Mutations in a minibinder against a Rheinheimera DUF306 protein

The target is a DUF306 domain-containing protein from Rheinheimera.

Target sequence: MITSIRRATLLGATFSFAACQPPGLLSGQYIEVNPAGDDKALSLNFEQGSLSGFTGCNRAMGSFNIDKGELVVSQLAGTMMACSEQAMAREQAFTQFLQNKPLLSIEDKVLVLRKDDTEYRFVAQH

Starting binder sequence: SRMEETLDALRAKMEKLIAKRQLPDPLAEFYQEMMRGIEEYLKRDLPPEQRRRIREKRREIKRLFREYLRLKREQQQ

Predicted structure:
Amino acid sequence: MITSIRRATLLGATFSFAACQPPGLLSGQYIEVNPAGDDKALSLNFEQGSLSGFTGCNRAMGSFNIDKGELVVSQLAGTMMACSEQAMAREQAFTQFLQNKPLLSIEDKVLVLRKDDTEYRFVAQH
Amino acid sequence: SRMEETLDALRAKMEKLIAKRQLPDPLAEFYQEMMRGIEEYLKRDLPPEQRRRIREKRREIKRLFREYLRLKREQQQ
Repeated sequence: MITSIRRATLLGATFSFAACQPPGLLSGQYIEVNPAGDDKALSLNFEQGSLSGFTGCNRAMGSFNIDKGELVVSQLAGTMMACSEQAMAREQAFTQFLQNKPLLSIEDKVLVLRKDDTEYRFVAQH
Repeated sequence: SRMEETLDALRAKMEKLIAKRQLPDPLAEFYQEMMRGIEEYLKRDLPPEQRRRIREKRREIKRLFREYLRLKREQQQ
């Protein structure tokens, strides 16, 4: 009898979440926050399961999904231009990082990708 | 080689995009950059068999891009 009213009070779970954007709806263009030294800013663009962007020297295009809060990248193709050794090393590090299922979060309009001791931060562009 | 791997990845992505009729505008610019990159890569002194495989993969990607353009034109009609 009284136990049948319990559903209305359990809506608390829905409250904590209407305010947070789930990562699975990730869309739009993001530019690296404060790239080091003279490095060109990295960029990522998310469009309905497609990922593209600037990876340090080259452009890349591939597929993405969000699985248990991790960014999962597949079919990542990149152009093959030559740049400085620093830019090429940075690109290799970033592309390997992307393929290592980094944790993804949105912190106050900043997209944060994190794996082990490595972190990349991006701000939305509109 | 890394060139062959990235060409295989691009082919697979284009096949899925075409099959789903998902024809994103950024693909055209990416394709042009990739074609320029392949031309520069083929200037290297490559093993003949590697050169042949890369040219074959380039031919398939060009075919897929023509199909992308054809489908894109149909959507505008």

All structures and binding outcomes here are computed predictions, not measurements.

(1) The Leu27Trp mutant is predicted to bind far worse than the starting sequence, which remains the working design. Leu27, in the binder's second helix, only grazes target Met61, and with tryptophan the complex has no reliable modelled arrangement. The position probably lacks room for an indole ring.

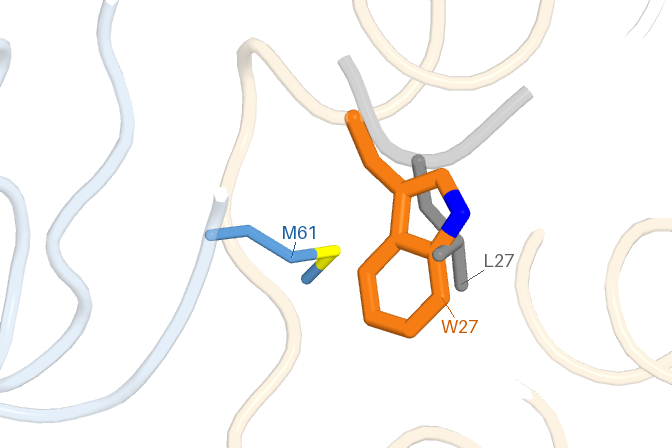
Leu27Trp beside target Met61, with the old side chain gray, the new one orange and target residues blue. These views use one predicted model apiece and draw its polar contacts as dashes; some don't hold up in repeat predictions, and the text doesn't count them.

(2) For Lys16Gly/Phe30Asp, the predicted interface is far weaker, and both mutations are dropped. Lys16 in helix 1 rests against target Gln75, while Phe30 in helix 2 covers target Arg59, Ala60, Met61, Ala77, Gly78 and Thr79. The mutant cannot be placed with confidence. Trading a broad nonpolar contact for a buried carboxylate is a likely cause, although glycine may also loosen helix 1.

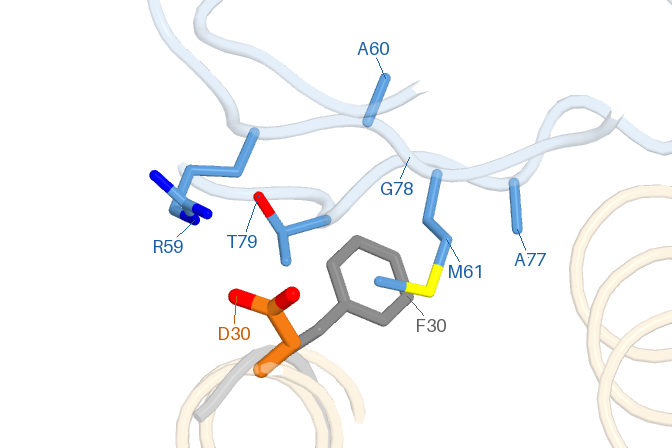
Phe30Asp laid onto the earlier design's pose, with target Arg59 to Met61 and Ala77 to Thr79.

(3) Pro26Ser gives a far tighter predicted binder and becomes the working design. Proline, near the start of helix 2, merely brushes target Met61. Serine makes two hydrogen bonds to target Glu47, one through its backbone. Binder Pro24 and Asp25 also engage Glu47, by packing and a backbone hydrogen bond respectively, while Phe30 loses touch with target Thr79. Exposed amide NH groups at a helix's start suit a carboxylate, and proline has none to offer, which plausibly explains the gain.

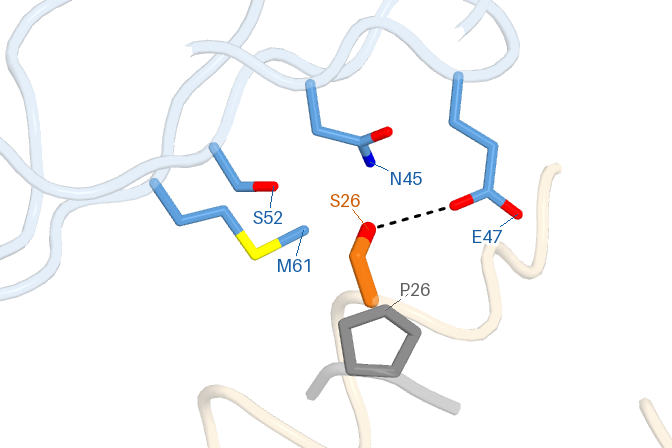
Pro26Ser with target Asn45, Glu47, Ser52 and Met61.

(4) With Leu10Met/Met34Glu, the binder is expected to hold the target far less firmly, so neither mutation is kept. Leu10 in helix 1 lies at the edge of target Ala77, and Met34 in helix 2 sits against target Thr79. No dependable pose emerges for the mutant. A charge may be poorly tolerated where methionine packed, but neither mutation is tested alone.

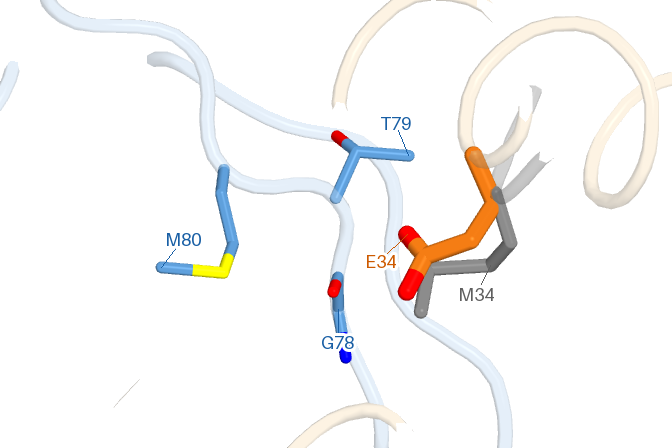
Met34Glu with target Gly78, Thr79 and Met80.

(5) The Lys16Asn mutant is predicted to bind about as well, and the working design stands. In this background neither lysine nor asparagine keeps a steady contact with the target, so length and charge here seem to matter little.

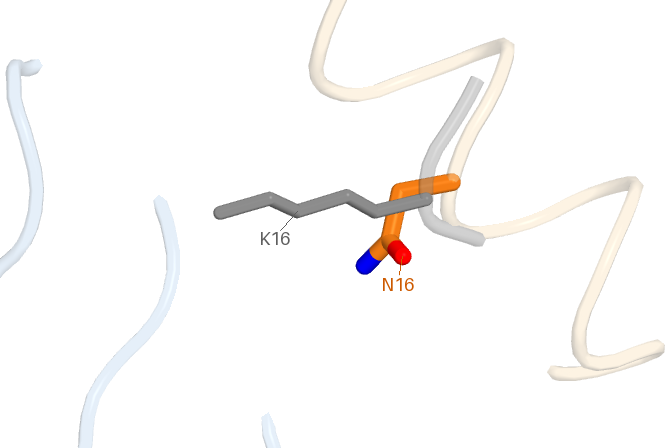
Lys16Asn, with no target residue near enough to draw.

(6) For Gln22Ile/Pro24Arg, computed binding is far poorer, and the pair is discarded. Both sit in the loop between helices 1 and 2, where Gln22 skims target Gln48 and Pro24 leans on target Glu47. The mutant's placement is uncertain. Losing proline's rigidity could disorder the approach to Glu47, though isoleucine may contribute.

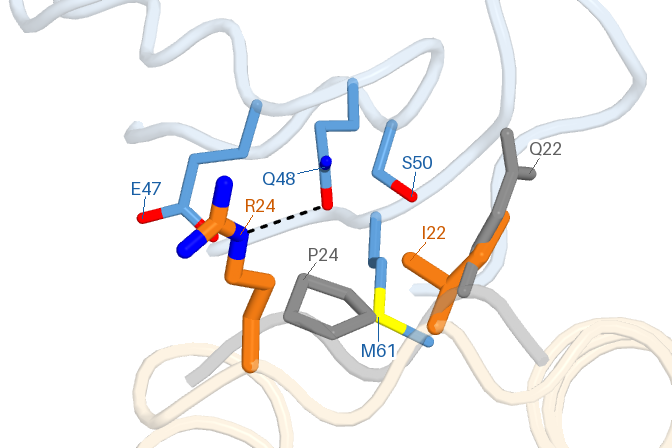
Gln22Ile/Pro24Arg with target Glu47, Gln48, Ser50 and Met61.

(7) Ala9Asp yields a far looser predicted binder than the working design and is set aside. The alanine, on helix 1, fits against target Gln75 and Ala77, whereas aspartate leaves no convincing complex. A spot suited to a methyl group probably cannot house a larger group that needs water around its charge.

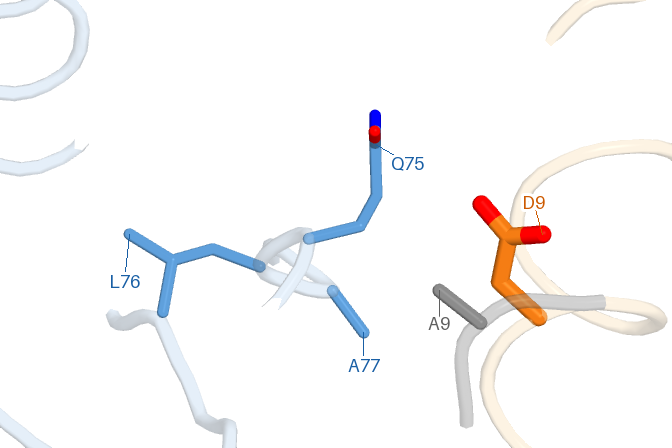
Ala9Asp with target Gln75, Leu76 and Ala77.

(8) With Lys16Asn/Glu33Leu, the binder is predicted to hold the target more firmly, and both mutations enter the working design. Asn16 just reaches target Ser63, and Leu33 in helix 2 lies against target Arg59, as glutamate did. Packing is lost between binder Lys13 and target Ser50, and between binder Phe30 and Arg59. Since Lys16Asn alone is neutral, Glu33Leu probably supplies the gain. Glutamate showed no salt bridge to the arginine, and leucine may better match its hydrocarbon stem.

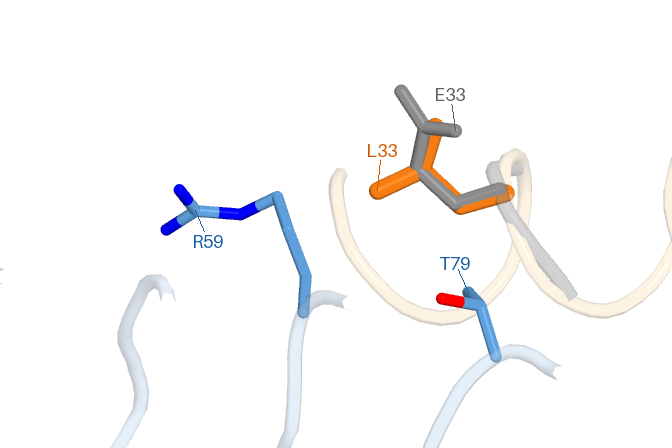
Glu33Leu with target Arg59 and Thr79.

(9) The Arg2Leu mutant is predicted to bind worse and is not retained. Near the start of helix 1, both side chains lie against target Met80. The contacts do not explain the loss.

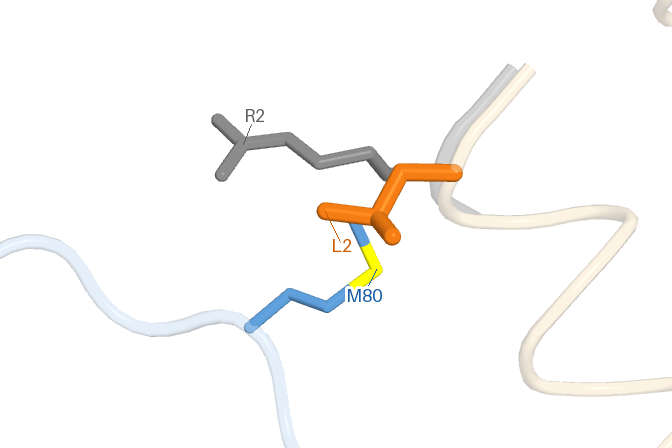
Arg2Leu beside target Met80.

(10) For Thr6Arg, the modelled interface binds far worse, and threonine stays. From helix 1, Thr6 hydrogen-bonds to the backbone of target Gly78 and touches target Met80. Arginine contacts both but bonds to the backbone of target Thr79 instead. Meanwhile binder Arg2 loses Met80, and binder Pro24 gains target Ser50. A short hydroxyl-bearing side chain probably anchors the helix more precisely than a long, flexible one.

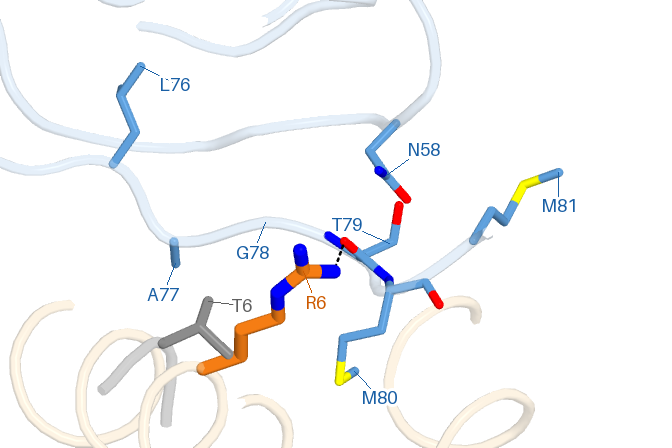
Thr6Arg with target Asn58 and Leu76 to Met81.

(11) Ala9Asn/Phe30Leu makes a far looser predicted binder, leaving the working design unchanged. Binder Ala9 meets target Gln75 and Ala77, and binder Phe30 spans target Ala60, Met61, Ala77 and Gly78. The mutant finds no trustworthy pose. Asparagine may crowd one site while leucine underfills the other, but their effects cannot be separated.

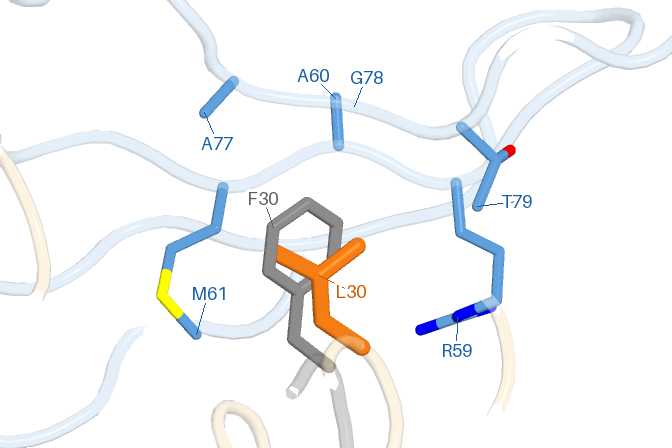
Phe30Leu with target Arg59 to Met61 and Ala77 to Thr79.

(12) With Leu69Glu, the binder is expected to hold the target about as firmly, and the mutation is not carried forward. Neither residue at this helix 3 position makes a lasting target contact, which probably explains the tolerance. Binder Lys13 gains packing against target Ser63 without evident benefit.

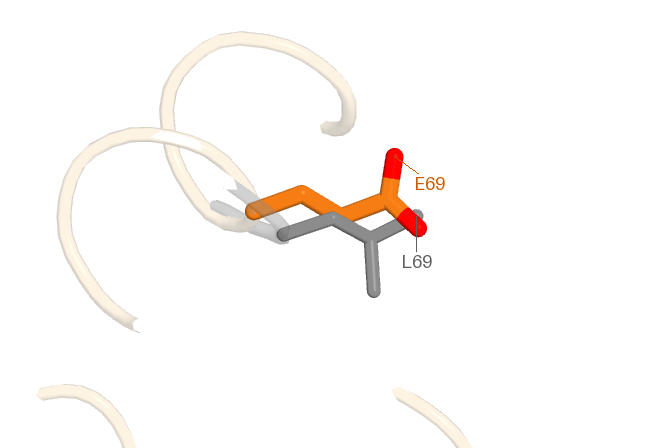
Leu69Glu, with no target residue near enough to draw.

(13) The Leu10Met/Asp25Ser mutant is predicted to bind worse and is dropped. Methionine, like leucine, scarcely reaches target Ala77. Ser25, at the head of helix 2, keeps the backbone hydrogen bond to target Glu47 and removes a nearby like charge, so the contacts do not account for the decline. Altered packing within the binder or weaker helix capping might.

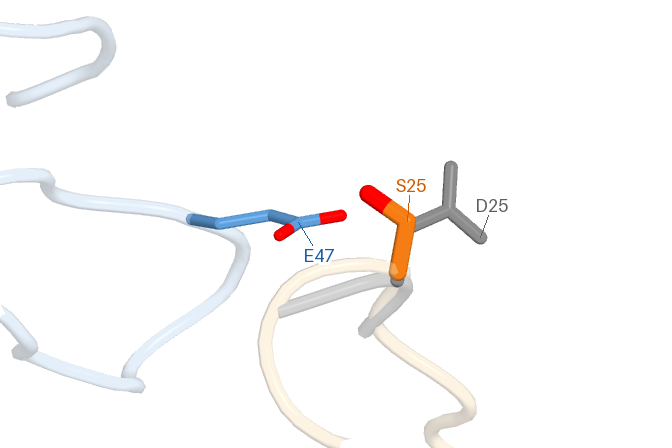
Asp25Ser beside target Glu47.

(14) For Arg2Met/Ser26Asp, the predicted interface is far weaker, and neither mutation is adopted. Binder Arg2 rests on target Met80 and binder Ser26 hydrogen-bonds to target Glu47, but the mutant has no well-defined bound position. Aspartate would replace a hydroxyl donor with a carboxylate facing another carboxylate. That repulsion is a likely factor, though losing Arg2 may also cost something, as in mutant 9.

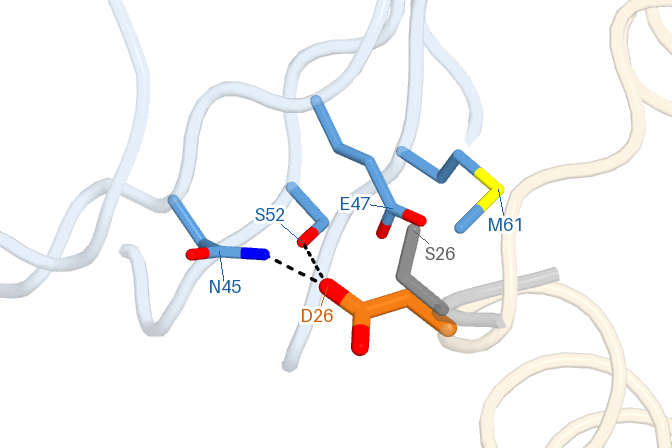
Ser26Asp with target Asn45, Glu47, Ser52 and Met61.

(15) Asp25His gives a predicted binder about as tight as the working design, which is retained. Histidine preserves the backbone hydrogen bond to target Glu47 and removes the neighbouring negative charge, to no net advantage. This position seems to recognize the target chiefly through its main chain.

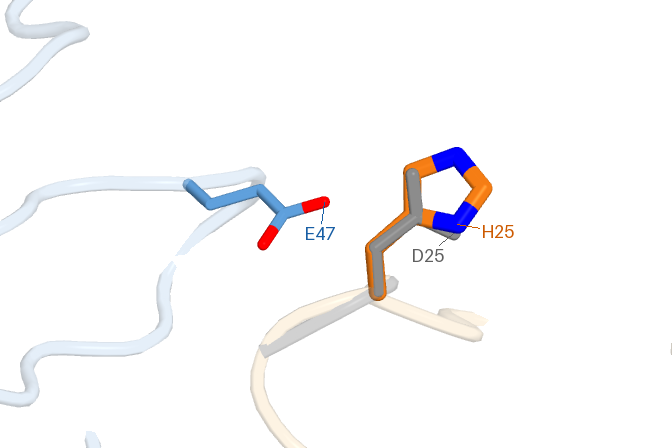
Asp25His beside target Glu47.

(16) With Pro24Lys, the binder is predicted to hold the target far less firmly, so proline stays. Lysine keeps proline's packing against target Glu47 and adds a salt bridge to it and a hydrogen bond to its backbone. It also bonds to target Gln48 and touches target Ser50, while binder Lys13 and Phe30 gain target Met61 and Arg59 respectively. However, binder Asp25 and Ser26 both lose their backbone hydrogen bonds to Glu47. The geometry that proline supports appears to be worth more than all the added contacts.

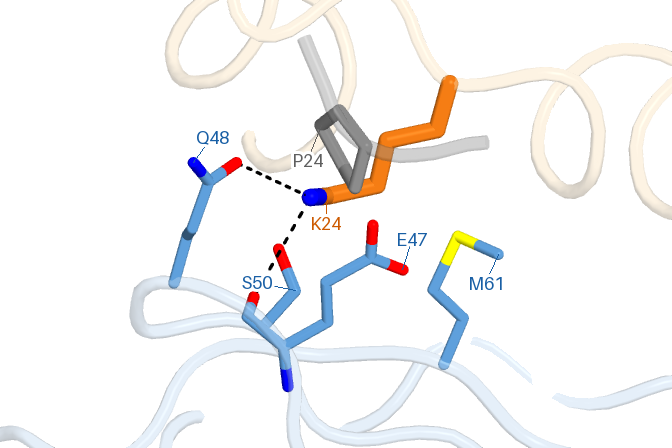
Pro24Lys with target Glu47, Gln48, Ser50 and Met61.

(17) The Lys13Leu mutant is predicted to bind better and becomes the working design. Lysine, on helix 1, hydrogen-bonds to target Ser50, Ser63 and the backbone of Gly62. Leucine instead lies across target Met61, Gly62 and Ser63. Binder Ala12 takes over from Ala9 against target Gln75, and the binder's loop engages target Gln48 through Gln22 packing and a Leu23 backbone hydrogen bond. Lysine's bonds may not have repaid the cost of stripping water from its charge.

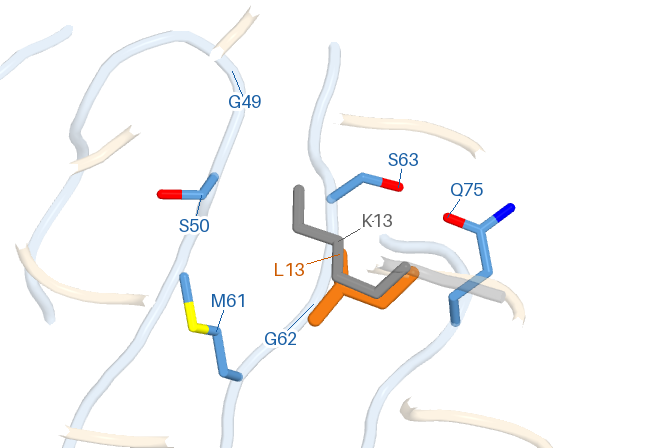
Lys13Leu with target Gly49, Ser50, Met61, Gly62, Ser63 and Gln75.

The best design overall is Lys13Leu/Lys16Asn/Pro26Ser/Glu33Leu. It is predicted to bind far better than the start, with a confidently modelled interface.

Final binder sequence: SRMEETLDALRALMENLIAKRQLPDSLAEFYQLMMRGIEEYLKRDLPPEQRRRIREKRREIKRLFREYLRLKREQQQ

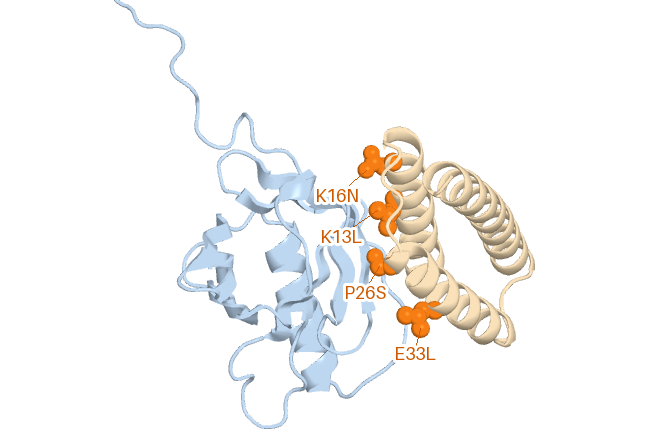
The final complex, with the target pale blue, the binder pale orange and side chains that differ from the start as orange spheres.

The predictions favor a binder that covers the target's Arg59 to Ser63 strand and Gln75 to Met80 loop with mostly nonpolar side chains. On the binder, this means an aromatic Phe30 at the centre, leucines at 13, 27 and 33 along the strand, and Met3 and Met34 against the loop. Helix 1 fares best with a small Ala9, with Thr6 bonding to the backbone of target Gly78, and with Arg2 beside target Met80.

The favored polar anchor is target Glu47, held by the backbone of binder residues 25 and 26 and by the Ser26 hydroxyl, with Pro24 apparently setting their geometry. Binder positions 16 and 69 tolerate the replacements tried, and position 25 accepts histidine.

The predictions disfavor bulk at binder position 27, arginine at 6, aspartate at 9, proline at 26 and long basic residues at 24. Acidic residues at 26, 30 and 34 also look unfavorable, although each appears only in a double mutant. Extra hydrogen bonds or salt bridges are no guarantee of better predicted binding, especially when they displace the backbone bonds to target Glu47.